Biochemist: The target is a DUF1904 family protein from Fusobacterium: MPFVKISGISKEKVIEISEDLKNIIVKETETPKERIRVFYDSTVEIFDQKEVTERIMIDIQWLPRPKEMREKVSQAYFSYFEDRGYKNIRIYFEDINKEYYFVKN

The starting design is an 83-residue minibinder: SPSMAEFATEEFKEFARGVARVLRERGSEAAVRYVMEEQGLSEDEAYFWLYDIARYLIESGEDASPEIRRLLEEAKRHIQSIP

Co-folded model of the target and the binder:
């Protein structure tokens, strides 16, 4: 953890930028890069009976941090995508309860 | 890139000052428990908070003492040890 899920751009684009997405979290939070997982989300938003294009949705699941850290990370992602010409970016954070998280290697 | 000081609310600042007082008076174990109790967090989660708090105190200039710097390094080591 953190788990970064992104929709509203192509799978190929997510693959291309995945290291940048991880590096942002590393830089802002100092979380070890090897913990960060990026997921392409193929879901499509429907509004007014049409597929919505050009909306980036980012869902981040992580261990709880102060609201100020969520704001800091959000601004870093906003800047990253805006610098690359993307608009209409939304980010949601979900706290992970470690007691509900299990790992088998 | 933005710093914790740019986003700190008055509520966060007051909490950070409380953590610094507990650290100074009672040491790092007490500071960890203070964060756990006041925020309803596990020990691992409390160390993430302590990292963010220590960064705020140093970057804002409110408390860059050796104690706060040692807390930052302790929290970083703990976070890096989580499986």
């Amino acid at each position: 953890m953190p788990f970064v899920k992104i929709s509203g751009i192509s799978k190929e684009k997510v693959i291309e930028i995945s290291e940048d997405l991880k590096n942002i979290i590393v830089k802002e939070t100092e979380t070890p890069k090897e913990r960060i997982r990026v997921f392409y989300d193929s879901t499509v938003e429907i509004f007014d009976q049409k597929e919505v294009t050009e909306r980036i949705m980012i869902d981040i699941q992580w261990l709880p941090r102060p609201k100020e850290m969520r704001e800091k990370v959000s601004q870093a992602y906003f800047s990253y995508f805006e610098d690359r010409g993307y608009k209409n970016i939304r980010i949601y954070f979900e706290d992970i309860n470690k007691e509900y998280y299990f790992v088998k290697n | 890139s933005p710093s914790m000081a740019e986003f700190a609310t008055e509520e966060f600042k007051e909490f950070a000052r409380g953590v610094a007082r507990v650290l100074r008076e009672r040491g790092s174990e007490a500071a960890v428990r203070y964060v756990m109790e006041e925020q309803g967090l596990s020990e691992d989660e409390a160390y993430f908070w302590l990292y963010d708090i220590a960064r705020y105190l140093i970057e804002s200039g409110e408390d860059a003492s050796p104690e706060i710097r040692r807390l930052l390094e302790e929290a970083k080591r703990h976070i890096q040890s989580i499986p």

Where do they meet?

Structural biologist: The binder covers the target's Leu63 to Pro66 loop and the following helix, from Glu68 to Gln75. It also reaches target Glu28, Glu30, Pro32, Arg35 and Lys98. Every structure and outcome here is a prediction, not an experimental finding. Each variant is compared with the template, the best design so far.

Biochemist: Suppose the binder gets Ser3Gln and Trp49Gln. What happens to binding?

Structural biologist: Ser3 grazes target Lys72, while Trp49, in helix 3, rests on target Arg65 and Pro66. Predicted binding drops sharply. No reliable pose emerges. Losing the broad indole surface is a plausible cause, but neither change is isolated.

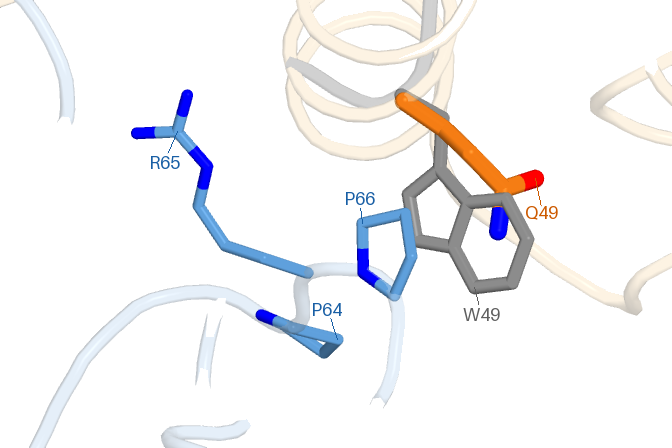
Trp49Gln overlaid on the template's pose, with the old side chain gray, the new one orange, and target Pro64, Arg65 and Pro66 blue. Throughout, dashed lines are the polar contacts of just the one model drawn; only those that persist from model to model count as bonds in the text.

Biochemist: Imagine a variant differing only by Ala8Thr. How would its affinity compare?

Structural biologist: Ala8, in a loop, just brushes target Glu68. Modelled affinity is lower. The variant cannot be placed confidently, so contacts offer no explanation.

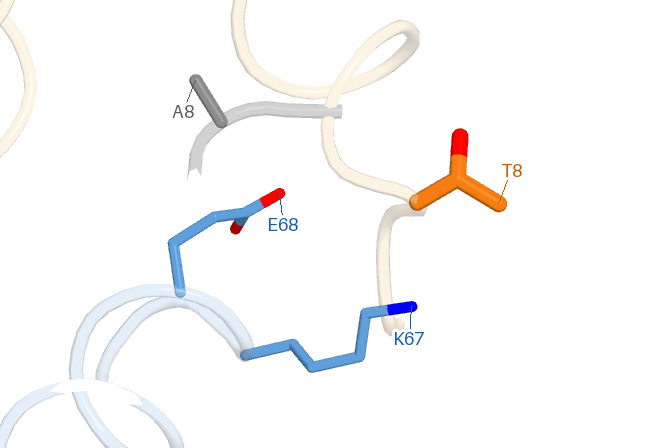
Ala8Thr overlaid on the template's pose, beside target Lys67 and Glu68.

Biochemist: What do Ser42Asp and Phe48Leu do to the interaction?

Structural biologist: Loop residue Ser42 has no lasting target contact, and Phe48, in helix 3, lies against target Leu63 and Arg65. The predicted interaction tightens greatly, making this the template. Asp42 forms a salt bridge with target Lys98, while Leu48 keeps the ring's partners. The added charge pair, a better fit of the smaller leucine, or both could be responsible.

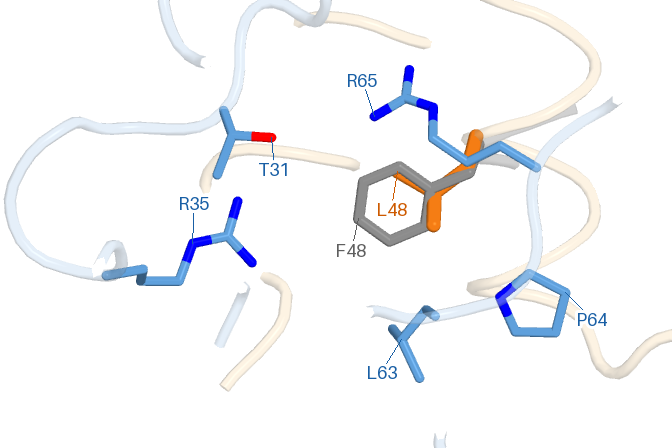
Phe48Leu among target Thr31, Arg35, Leu63, Pro64 and Arg65.

Biochemist: Does Val22Thr sacrifice binding strength?

Structural biologist: Val22, in helix 1, makes no persistent contact with the target. Computed strength is preserved, and the template stays. Threonine makes none either, which probably explains the indifference.

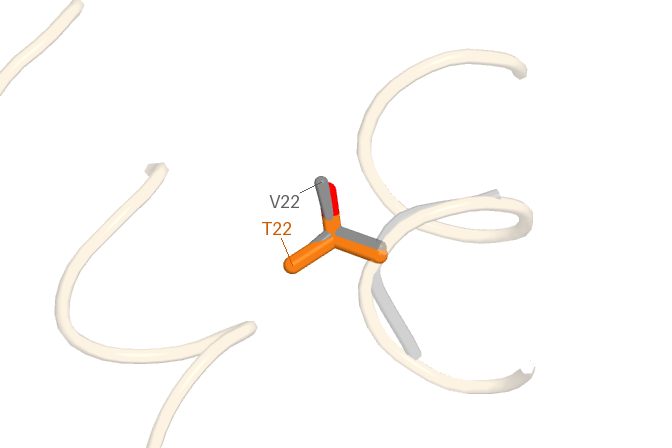
Val22Thr, with no target residue close enough to draw.

Biochemist: What happens with Phe7Asp and Asp52Trp?

Structural biologist: Loop residue Phe7 lies along target Glu68, Glu71, Lys72 and Gln75. Asp52, in helix 3, forms a salt bridge with target Arg65 and touches Pro66 and Met69. Binding is predicted to decrease.

Trp52 reaches target Pro66, Glu68, Met69 and Lys72, but Asp7 only skims Glu68 and Glu71. Trading a ring for a negative charge beside two glutamates may outweigh anything tryptophan adds.

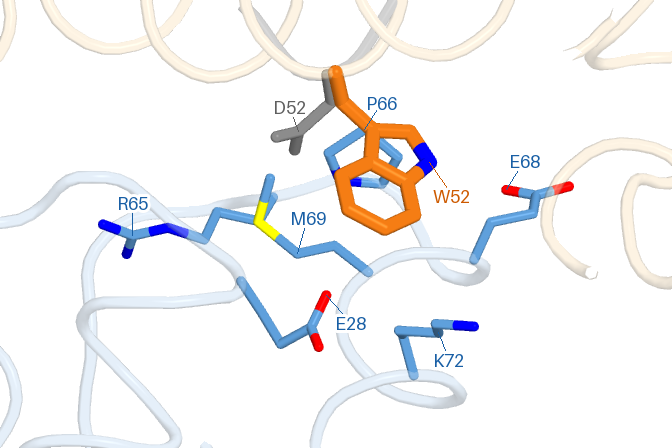
Asp52Trp with target Glu28, Arg65, Pro66, Glu68, Met69 and Lys72.

Biochemist: How would affinity compare with Asp52Ala alone?

Structural biologist: That removes the same aspartate from target Arg65, Pro66 and Met69. Predicted affinity is higher, and this becomes the template. Ala52 keeps only Pro66, and some hydrogen bonds elsewhere disappear, but binder Tyr51 gains target Met69 and binder Arg55 pairs with target Glu28. Perhaps the aspartate's salt bridge did not repay the cost of stripping water from its charge.

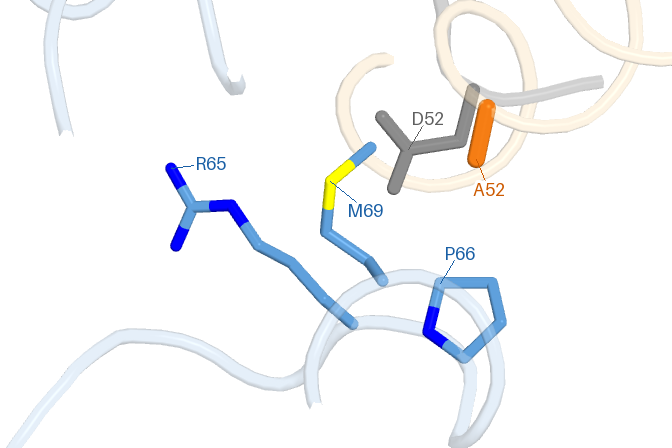
Asp52Ala beside target Arg65, Pro66 and Met69.

Biochemist: Tell me what Pro2Glu does to the interaction.

Structural biologist: Pro2, in the opening loop, touches target Gln75 and has a backbone hydrogen bond to Lys72. The modelled interaction holds about level, and the template is unchanged. Glu2 keeps the hydrogen bond without the Gln75 contact, suggesting that the proline ring contributes little.

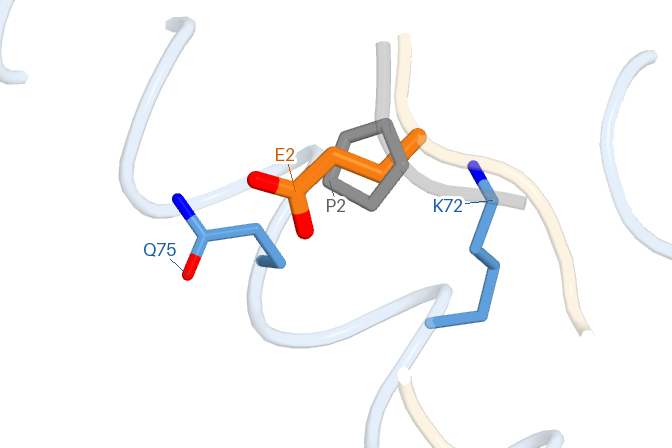
Pro2Glu near target Lys72 and Gln75.

Biochemist: Does Met4Phe cost any strength?

Structural biologist: Met4, in the same loop, sits against target Glu68 and Lys72. No, predicted strength improves, and Phe4 joins the template. It keeps both partners and adds target Met69, although binder Pro2 loses its hydrogen bond. A rigid ring may cover the methionine and the neighbouring side chains' hydrocarbon stems more fully.

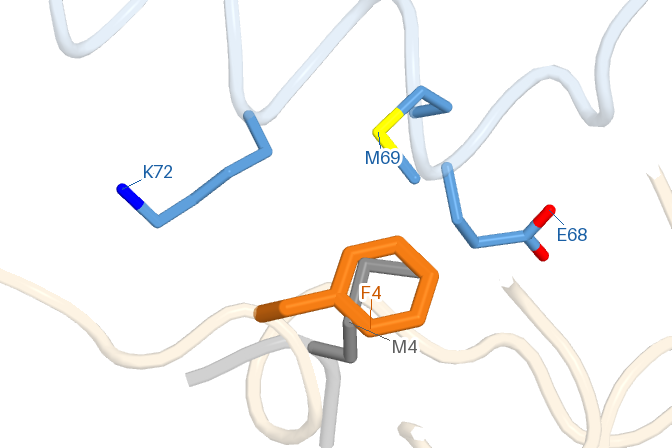
Met4Phe against target Glu68, Met69 and Lys72.

Biochemist: Suppose Trp49Arg and Ile82Tyr come in together. What happens?

Structural biologist: Trp49 covers target Arg65 and Pro66, and Ile82, in the tail, makes a backbone hydrogen bond to target Arg35. Expected binding falls steeply. There is no trustworthy pose to inspect. Arginine could be repelled by Arg65, but the tyrosine may also contribute.

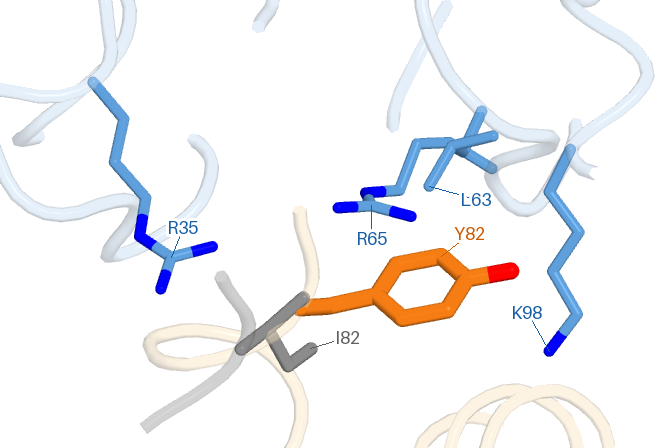
Ile82Tyr with target Arg35, Leu63, Arg65 and Lys98.

Biochemist: Picture the template with Phe4Met and Asp42Ser. How does affinity compare?

Structural biologist: Phe4 contacts target Glu68, Met69 and Lys72, and Asp42 pairs with target Lys98. Computed affinity is much lower. Met4 misses Met69 and Ser42 loses the salt bridge, so two separate parts of the interface probably weaken together.

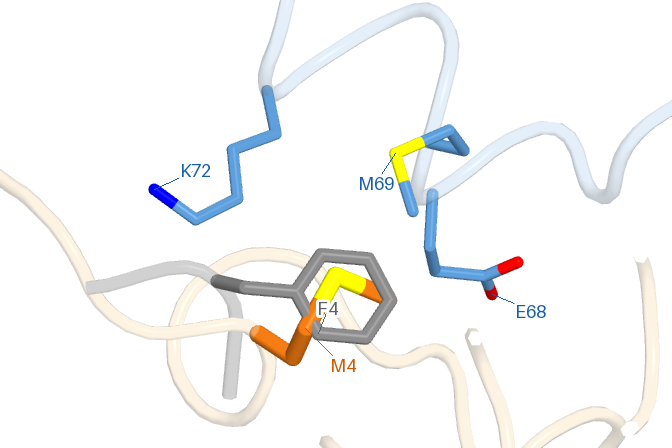
Phe4Met beside target Glu68, Met69 and Lys72.

Biochemist: What does Ala8Asp do to the interaction?

Structural biologist: Ala8 has only its glancing contact with target Glu68. The predicted interaction loosens greatly. Asp8 presses against Glu68 and forms a salt bridge with target Lys72, but binder Phe4 loses Glu68 and Met69. Together with the threonine result, this suggests that larger side chains here disturb how the loop sits.

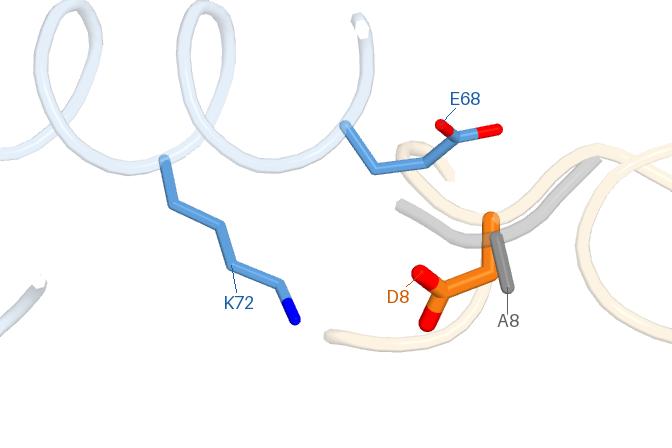
Ala8Asp with target Glu68 and Lys72.

Biochemist: Do Asp42Leu and Tyr51Phe sacrifice strength?

Structural biologist: Asp42 bridges to target Lys98, while Tyr51, in helix 3, nestles against target Thr29, Glu30 and Met69. Yes, modelled strength is lost. Phe51 retains all those partners, whereas Leu42 hardly reaches target Lys98 and Glu99. The missing charge pair is the likelier cause, though the tyrosine hydroxyl could matter too.

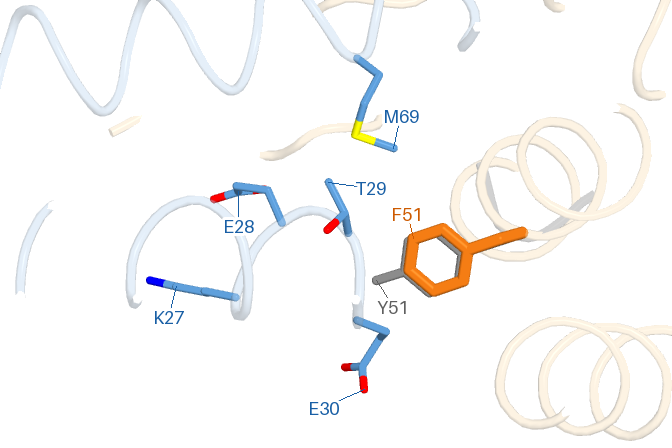
Tyr51Phe among target Lys27, Glu28, Thr29, Glu30 and Met69.

Biochemist: What happens to binding with Pro2Asn and Phe4Met?

Structural biologist: Pro2 touches target Gln75, and Phe4 spans target Glu68, Met69 and Lys72. Predicted binding decreases. Asn2 lies against Lys72 and makes a backbone hydrogen bond to it. This time Met4 keeps all the ring's partners, so any advantage of phenylalanine probably involves quality of fit beyond simply reaching Met69. An effect of Asn2 cannot be excluded.

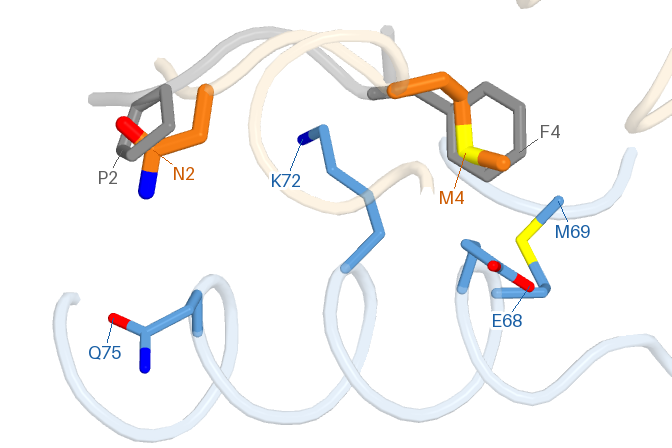
Phe4Met and Pro2Asn with target Glu68, Met69, Lys72 and Gln75.

Biochemist: How would a variant with Tyr51His and Ala52Gly compare?

Structural biologist: Tyr51 meets target Thr29, Glu30 and Met69, and Ala52 touches target Pro66. Expected affinity is far lower. His51 keeps Thr29 and Glu30, hydrogen bonding to the latter, but loses Met69. Gly52 has no stable contact. Both changes reduce nonpolar packing, and glycine may also destabilize the helix.

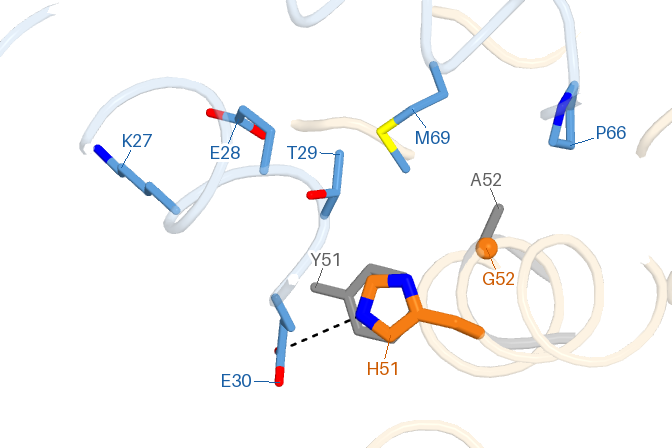
Tyr51His and Ala52Gly with target Lys27, Glu28, Thr29, Glu30, Pro66 and Met69.

Biochemist: What does Tyr51His do when paired with Trp49Phe?

Structural biologist: Tyr51 starts with the same partners, and Trp49 lies over target Arg65 and Pro66. The computed interaction becomes much looser. Phe49 keeps both contacts and adds target Pro64, while His51 again trades Met69 for a hydrogen bond to Glu30. That repetition casts suspicion on histidine, though it never appears alone.

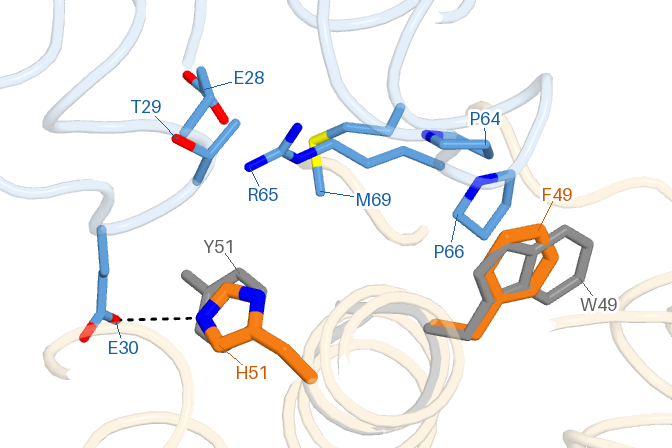
Tyr51His and Trp49Phe with target Glu28, Thr29, Glu30, Pro64, Arg65, Pro66 and Met69.

Biochemist: Does Leu41Phe give up binding strength?

Structural biologist: Leu41, in the loop before helix 3, lightly touches target Pro64. Yes, a great deal of predicted strength is lost. Phe41 settles against Pro64 and hydrogen bonds appear elsewhere, so the contacts don't explain it. The larger ring might strain the binder's own packing.

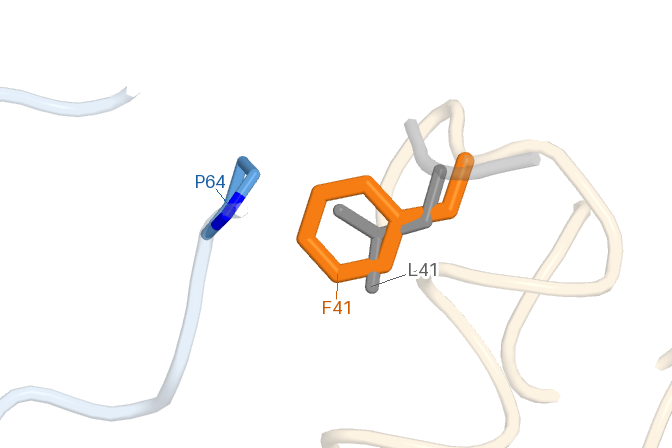
Leu41Phe beside target Pro64.

Biochemist: Which design comes out best overall?

Structural biologist: The one carrying Met4Phe, Ser42Asp, Phe48Leu and Asp52Ala. It is predicted to bind far better than the start, with a confidently modelled interface. Its sequence is: SPSFAEFATEEFKEFARGVARVLRERGSEAAVRYVMEEQGLDEDEAYLWLYAIARYLIESGEDASPEIRRLLEEAKRHIQSIP

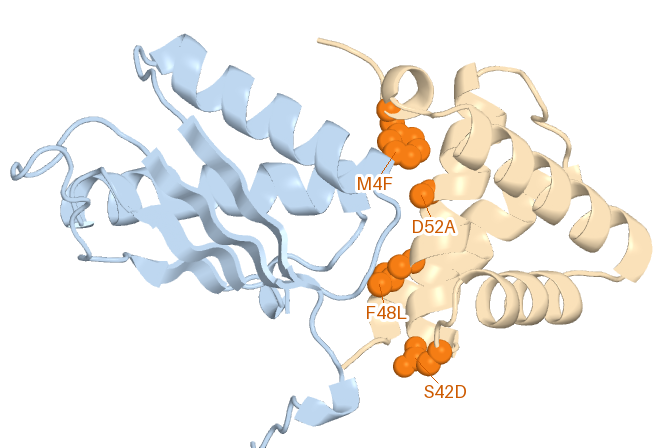
The whole final complex, with the target pale blue, the binder pale orange and side chains that differ from the start as orange spheres.

Biochemist: So what does this target want from a binder?

Structural biologist: The predictions favor aromatic rings, binder Phe4 and Phe7, along the target helix from Glu68 to Gln75. Over the target's Leu63 to Pro66 loop, they favor nonpolar surface from Leu48, Trp49 and a small Ala52, with Tyr51 spanning target Thr29, Glu30 and Met69.

Polar contacts complete the interface. Binder Asp42 and Asp44 pair with target Lys98, and binder Arg55 with target Glu28. Binder Thr9 hydrogen bonds to target Glu68, and the backbone of binder Ile79 and Ile82 to target Arg35.

The predictions disfavor enlarging binder Ala8 or Leu41, even when that adds contacts. Less certainly, because those changes come in pairs, they also disfavor an acid at 7, losing the acid at 42, replacing Trp49, histidine at 51 and glycine at 52.